Engineer: The target is a cupin type-2 domain-containing protein from Chloroflexota.

Target sequence: MLSAQHKYSDEYRPLPAGLCWAQTETKEIEMRTTNLMENLEFHDGHPYAQPLYVDENGRVIRFMLKPGQMIAEHNAPSSPFYAVIIKGRGMFAGADGVEHEFGPRDILIFDKGENHTVRALDEPLIFAGFLHGVEGTRPDKIGGLLGDE

Starting minibinder: SKKAIYYLIESLMESAAKLNKKGIITKKEAIDKVYDLMDSFKNYLDENGDDDDDDDKEEGQLLYSELYEKFYDVQAEISYNNQ

The two are predicted to dock like this:
Amino acid sequence: MLSAQHKYSDEYRPLPAGLCWAQTETKEIEMRTTNLMENLEFHDGHPYAQPLYVDENGRVIRFMLKPGQMIAEHNAPSSPFYAVIIKGRGMFAGADGVEHEFGPRDILIFDKGENHTVRALDEPLIFAGFLHGVEGTRPDKIGGLLGDE
Amino acid sequence: SKKAIYYLIESLMESAAKLNKKGIITKKEAIDKVYDLMDSFKNYLDENGDDDDDDDKEEGQLLYSELYEKFYDVQAEISYNNQ
Repeated sequence: MLSAQHKYSDEYRPLPAGLCWAQTETKEIEMRTTNLMENLEFHDGHPYAQPLYVDENGRVIRFMLKPGQMIAEHNAPSSPFYAVIIKGRGMFAGADGVEHEFGPRDILIFDKGENHTVRALDEPLIFAGFLHGVEGTRPDKIGGLLGDE
Repeated sequence: SKKAIYYLIESLMESAAKLNKKGIITKKEAIDKVYDLMDSFKNYLDENGDDDDDDDKEEGQLLYSELYEKFYDVQAEISYNNQ
């Protein structure tokens, strides 16, 4: 580690104590990953909103609906809701209650408190949804499919 | 009151996650129960709402939407218990 001091121009730098020690004192944080088209799980009696990761900062959720399944009108009172469609097509409505059809690679953004509905059309609908965390009211516990033990 | 029923539903959802953690019910049974509870609360609100009272309708919609926040947390616990 130390011999670099002898040979280099001034751009190399002994790392600030925090930076140098970060690689020896702290455990490296690893990226959590999953593929949204792998290990799909559908339920006959209802849609399935599968939390992939939940903590104090937010929620990452995979939604899997069989053809014709619906999510009744509701909103996220504490966060906007961001959705991206991965596969299939669905009818989505926002605050005005007017359904529009969306499909793969469409992004939908619902404001905080904006009522919305979802209805899968004639093929399975898979989309990802994202919510912010809420200060002071969120569980401290990390959870979901990708959560730590 | 609507709030009283809300807290009962919330408690039953937490119980489903606990029973699943103990191995008394399966992952599928716990998930199905949590969705049944969401449906039960929706039905309660529909049957006990006053369509002519805007404040009552707003209260019901808010409580149903707040239940969705708890629903995501309970589902996360169930998913974690069964990974």

Analyst: Every structure and verdict here comes from prediction, not from measurement.

Engineer: What happens with Lys27→Ala in the binder's second helix and Glu69→Gln in its third?

Analyst: The variant is predicted to bind far worse than the start. Ala27 cannot keep the lysine's salt bridge to target Glu41. Gln69 still rests on target Pro77 but loses the glutamate's hydrogen bonds to target Ser78. Either loss could matter, and neither mutation is kept.

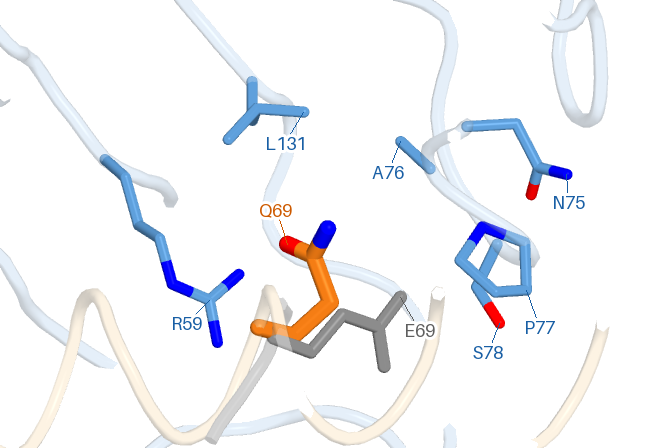
Glu69→Gln is shown with the old side chain gray, the new one orange, and target residues including Pro77 and Ser78 blue. The close-ups each come from a single predicted structure, whose polar contacts are dashed; the text goes by what most predictions agree on, which may be fewer bonds.

Engineer: And Glu69→Ile by itself?

Analyst: It ranks worse, so the start remains the incumbent. Isoleucine's side chain cannot hydrogen-bond to target Ser78 and only grazes target Pro77, while binder Tyr72 loses contact with target Arg59. This loop may suit a flexible polar partner better than a branched hydrocarbon.

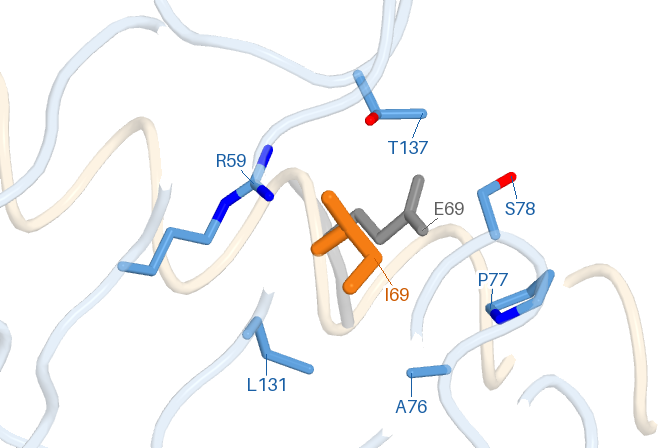
Glu69→Ile is shown near target Arg59, Pro77 and Ser78.

Engineer: What about Asp32→His in the second helix?

Analyst: That is predicted to weaken binding greatly, and it is dropped. Aspartate hydrogen-bonds to target His46, whereas the new histidine hardly meets it. A compact carboxylate is probably a better partner for that ring than another bulky ring.

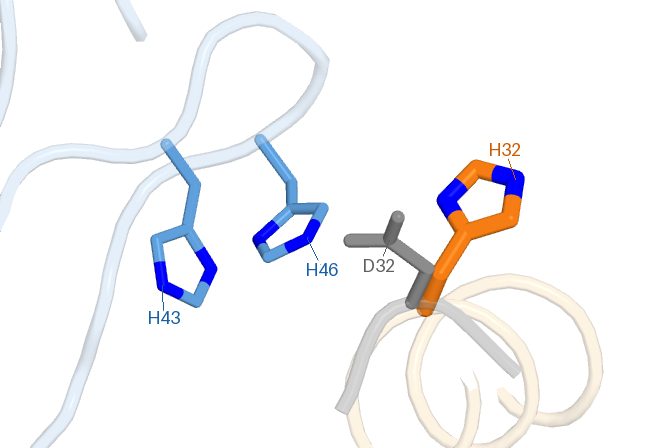
Asp32→His is shown beside target His43 and His46.

Engineer: How does Phe71→Tyr in the third helix fare?

Analyst: It is predicted to bind better and becomes the incumbent. Phenylalanine only brushes target Ala49, but tyrosine settles against it. Binder Tyr72 also gains contact with Ala49, and binder Gln75 bonds to its backbone. This closer fit to the target strand seems to outweigh the hydrogen bonds to target backbone that binder Tyr35 and Glu69 lose.

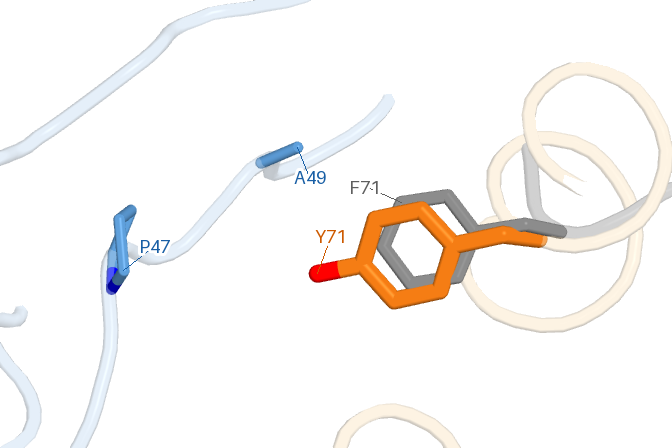
Phe71→Tyr is shown with target Pro47 and Ala49.

Engineer: With Tyr71 in place, what do Leu62→Ile and Ser65→Thr do, earlier in that helix?

Analyst: Together they are computed to be highly unfavorable, so both are discarded. Position 62 loses its hold on target Pro77. Thr65 still hydrogen-bonds to target Asn75, but no longer to its backbone. Both new side chains branch close to the helix, which may spoil the fit, though this variant cannot separate their effects.

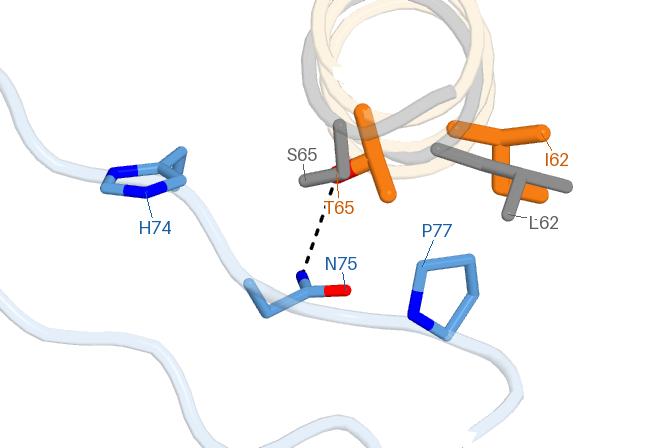
Leu62→Ile and Ser65→Thr are shown by target His74, Asn75 and Pro77.

Engineer: Suppose position 71 changes again, with Tyr71→Asp?

Analyst: The variant ranks far worse, and Tyr71 stays. No reliable bound arrangement emerges, so the aspartate's contacts are unknown. Plausibly, a short charged group cannot replace an aromatic ring lying against target Ala49.

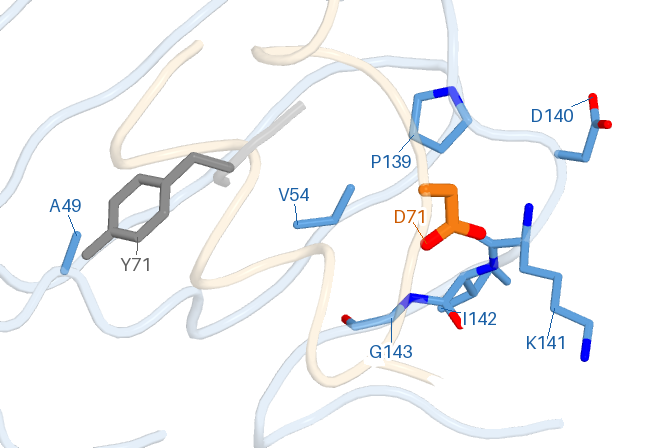
Tyr71→Asp is overlaid on the earlier design's pose, with target residues including Ala49, Val54 and Lys141.

Engineer: What about Glu69→Arg with Asp73→Ser, both in the third helix?

Analyst: This pair is predicted to bind much worse and is not kept. In the incumbent, Glu69 lies against target Pro77 and Asp73 forms a salt bridge with target Arg59. The variant cannot be placed with confidence, but removing acids and adding a positive charge near that arginine may be the problem.

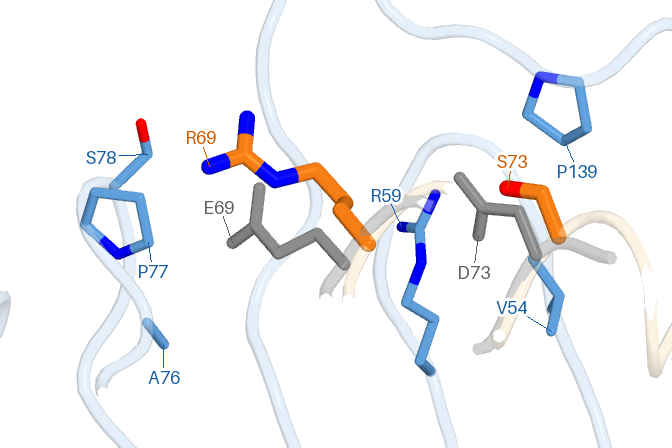
Glu69→Arg and Asp73→Ser are shown with target residues including Arg59, Pro77 and Ser78.

Engineer: How about Gln61→Met, near the beginning of the third helix?

Analyst: It is predicted to strengthen binding, so Met61 joins Tyr71 in the incumbent. Glutamine touches and hydrogen-bonds to target Asn115. Methionine gives up the bond but lies against both Asn115 and target Glu73. Broader packing by a flexible nonpolar chain appears to be worth more here.

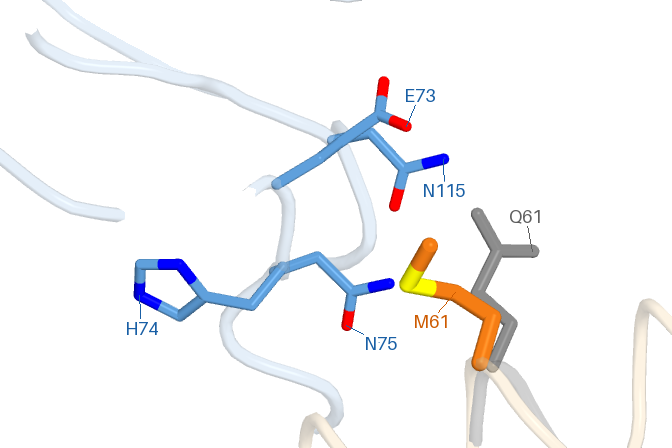
Gln61→Met is shown near target Glu73 and Asn115.

Engineer: And next door, Leu62→Gln?

Analyst: Predicted binding is about the same, and the incumbent keeps Leu62. Glutamine only skims target Pro77, where leucine sits firmly, but binder Glu69 regains hydrogen bonds to target Ser78. The loss and gain may cancel.

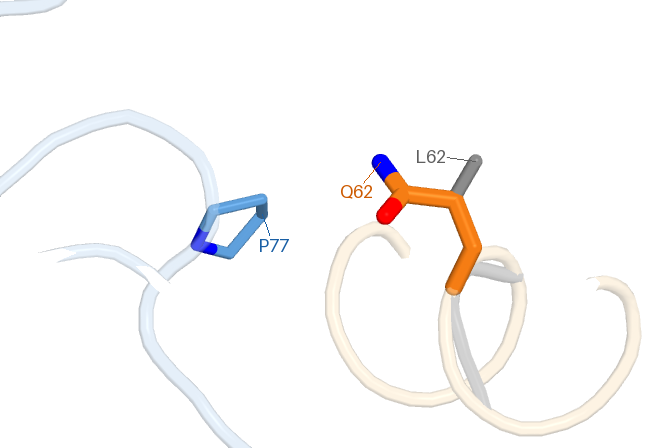
Leu62→Gln is shown beside target Pro77.

Engineer: What does Tyr68→Gln do, midway along that helix?

Analyst: It ranks far worse and is set aside. Tyrosine covers target Ile71 and His74, while glutamine reaches only His74. A polar amide may be a poor match for this partly hydrophobic patch.

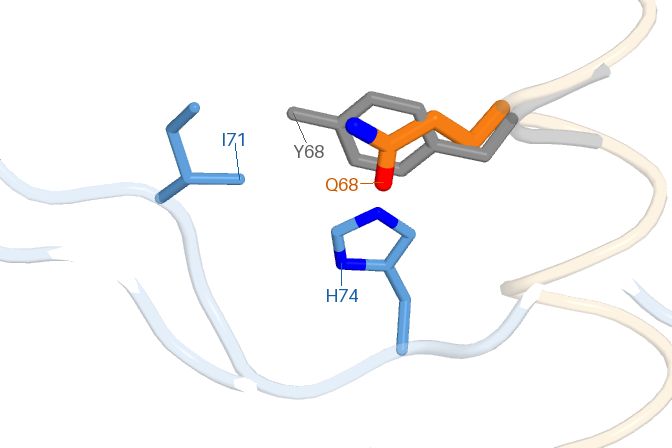
Tyr68→Gln is shown with target Ile71 and His74.

Engineer: What about Ser65→Thr alone?

Analyst: It is predicted to weaken binding sharply, so Ser65 stays. The hydrogen bond to the backbone of target Asn75 disappears again. Binder Met61, Leu62 and Tyr68 also lose their respective contacts with target Asn115, Pro77 and Ile71. The added methyl seems to disturb how this whole stretch sits, and could be enough to explain the earlier result with Leu62→Ile.

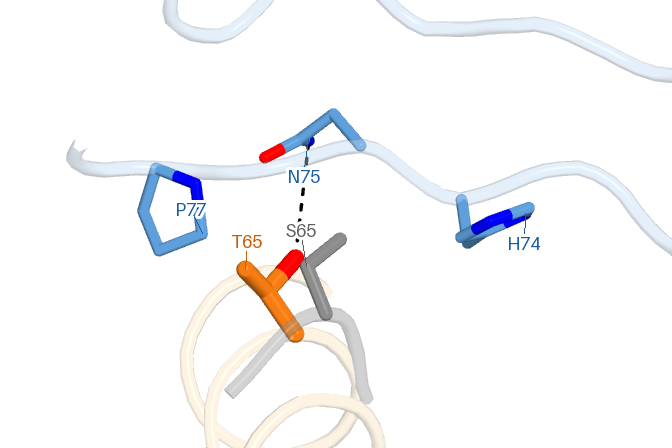
Ser65→Thr is shown near target His74, Asn75 and Pro77.

Engineer: Farther along the third helix, how does Ala76→Lys do?

Analyst: The mutation is computed to be strongly unfavorable and is dropped. Alanine nestles against target Pro51 and Val54, with its backbone bonded to that of target Gly144. Lysine touches target Val54 and Gly143 but loses Pro51 and that bond. The salt bridge from binder Asp73 to target Arg59 also breaks, suggesting that a long chain cannot fit without displacing its neighbors.

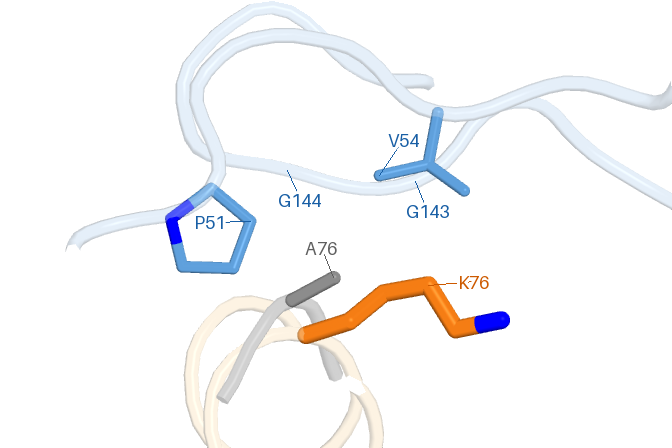
Ala76→Lys is shown among target Pro51, Val54, Gly143 and Gly144.

Engineer: Back at position 68, what about Tyr68→Val?

Analyst: It ranks about level with the incumbent, which retains Tyr68. Like glutamine, valine keeps target His74 and loses target Ile71, so that lost contact alone cannot explain glutamine's result. Nonpolar character may matter more here than size. A new contact between binder Ala76 and target Gly143 could also compensate.

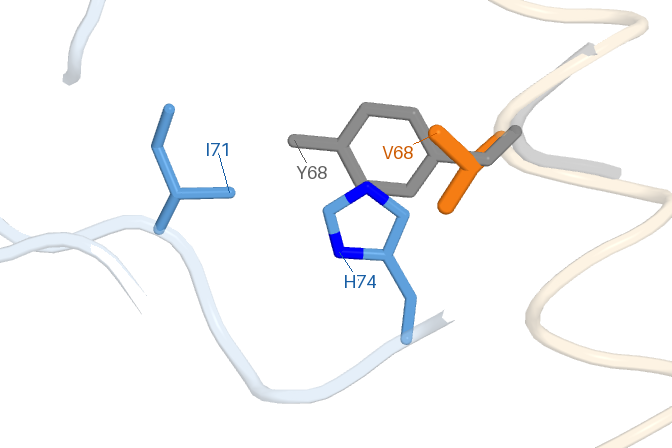
Tyr68→Val is shown beside target Ile71 and His74.

Engineer: What does the charge reversal Glu77→Lys do, late in the third helix?

Analyst: It leaves predicted binding essentially unchanged and is not adopted. Glutamate lies against target Lys141 and forms a salt bridge with it, while the new lysine has no lasting target contact. The bridge apparently adds little, perhaps because water competes for both charges.

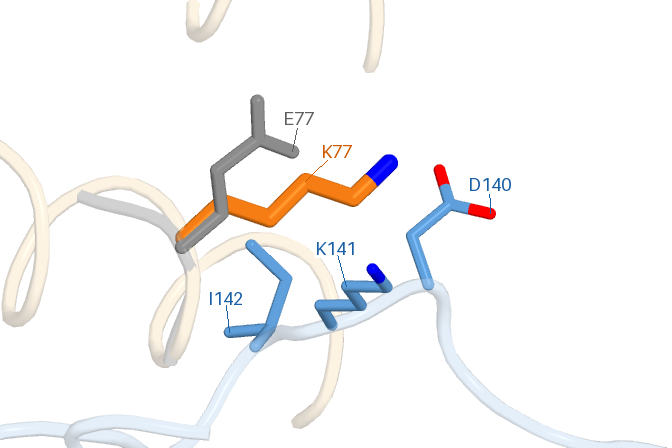
Glu77→Lys is shown near target Asp140, Lys141 and Ile142.

Engineer: And Ile31→Asn in the second helix, with Ala76→Asn in the third?

Analyst: The variant is predicted to bind far worse, leaving the incumbent as it is. Asn31 keeps isoleucine's contact with target His43 but loses target Tyr48, and binder Lys27 loses its bridge to target Glu41. Asn76 still meets target Pro51 and Val54 but lacks the backbone bond to target Gly144. Both mutations put amides at nonpolar contacts, and either could be responsible.

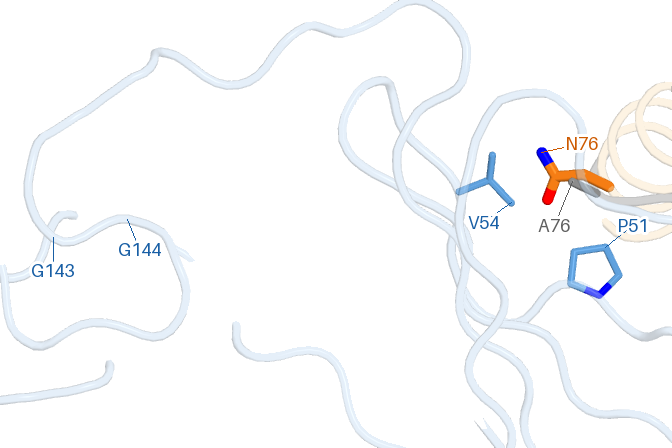
Ala76→Asn is shown with target Pro51, Val54, Gly143 and Gly144.

Engineer: What about a neutral residue at 77, with Glu77→Gln?

Analyst: The ranking hardly moves, so Glu77 remains. Glutamine loses the bridge to target Lys141 and finds no stable partner, while binder Gln83 gains a bond to the backbone of target Gly147. As with lysine, the bridge looks dispensable.

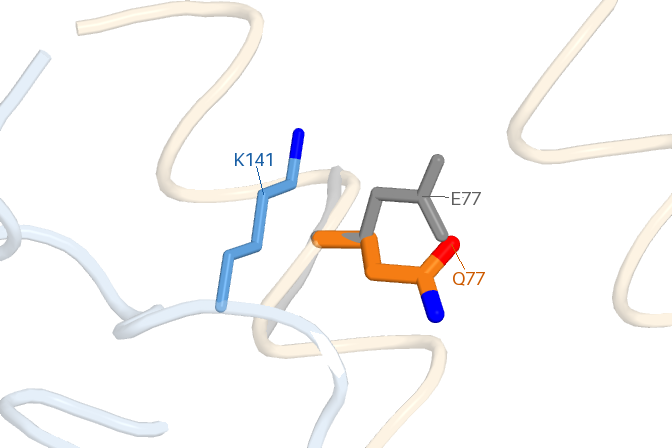
Glu77→Gln is shown beside target Lys141.

Engineer: How do Gln75→Asn and Ser79→Glu fare, a turn apart in the third helix?

Analyst: The pair is computed to be favorable, and both enter the incumbent. Asn75 preserves glutamine's bond to the backbone of target Ala49 and its contact with target Pro51. Glu79 keeps serine's contact with target Gly144 and reaches farther, hydrogen-bonding to target Tyr48 and Gln50. Binder Asp73 adds a salt bridge to target Arg138, though binder Tyr80 loses a bond to target Asp148. The new polar contacts plausibly help, but neither mutation can be credited alone.

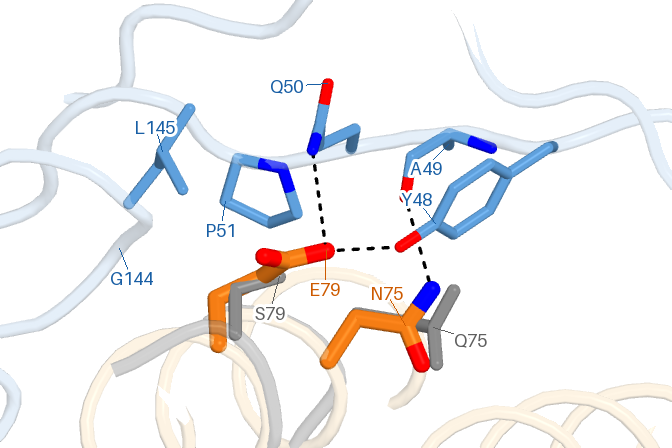
Gln75→Asn and Ser79→Glu are shown with target residues including Tyr48, Ala49, Gln50 and Pro51.

Engineer: What about Asp73→Glu with Ala76→Pro in the same helix?

Analyst: That variant ranks far worse and is discarded. Position 73 loses its bridges to target Arg59 and Arg138, and position 76 leaves target Pro51, Val54, Gly143 and Gly144. Proline lacks a backbone amide hydrogen and tends to distort helices, which could explain this, but the longer acid may contribute too.

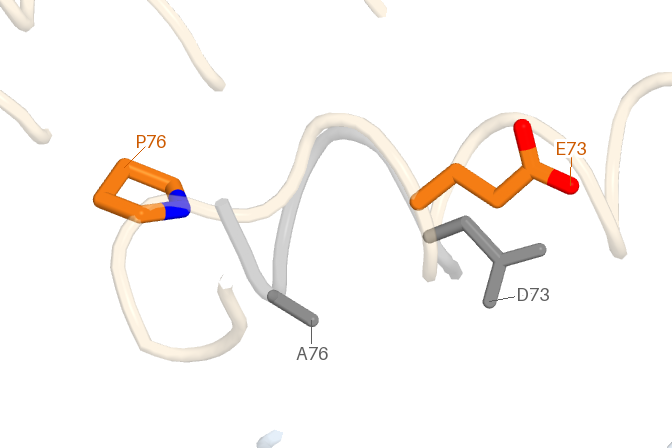
Asp73→Glu and Ala76→Pro are shown with the old binder overlaid on the new pose and no target residue near enough to draw.

Engineer: Which design comes out best overall?

Analyst: The one carrying Gln61→Met, Phe71→Tyr, Gln75→Asn and Ser79→Glu. It is predicted to bind far better than the start, with a confidently modelled interface.

Final sequence: SKKAIYYLIESLMESAAKLNKKGIITKKEAIDKVYDLMDSFKNYLDENGDDDDDDDKEEGMLLYSELYEKYYDVNAEIEYNNQ

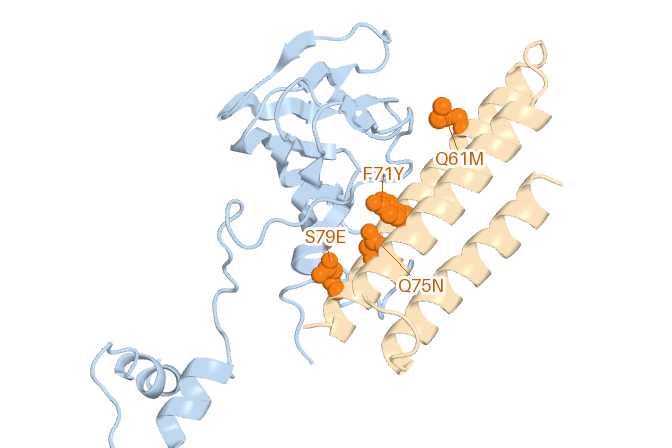
The final complex is shown with the target pale blue, the binder pale orange, and side chains that differ from the start as orange spheres.

Engineer: So what does this target want from a binder?

Analyst: The predictions favor a closely seated third helix. That means methionine at 61 against target Glu73 and Asn115, a small serine at 65 bonding to target Asn75, a largely nonpolar residue at 68 on target His74, and tyrosine at 71 on target Ala49. Alanine suits 76, where the backbone meets target Gly144. Binder Asn75 and Glu79 are favored as a pair along the target strand from Tyr48 to Pro51. Binder Tyr72 covers target Ile61, Phe63 and Leu131, though no variant tests it.

The predictions also favor aspartate at 32 facing target His46, and glutamate over isoleucine at 69. Binder Lys27, Ile31 and Asp73 look worth keeping, but that evidence comes only from paired mutations. Binder position 77 tolerates losing its salt bridge, and 62 accepts glutamine. The changes to avoid, by these predictions, are extra bulk at 65 or 76, histidine at 32, glutamine at 68, aspartate at 71, and probably proline within the binding helix.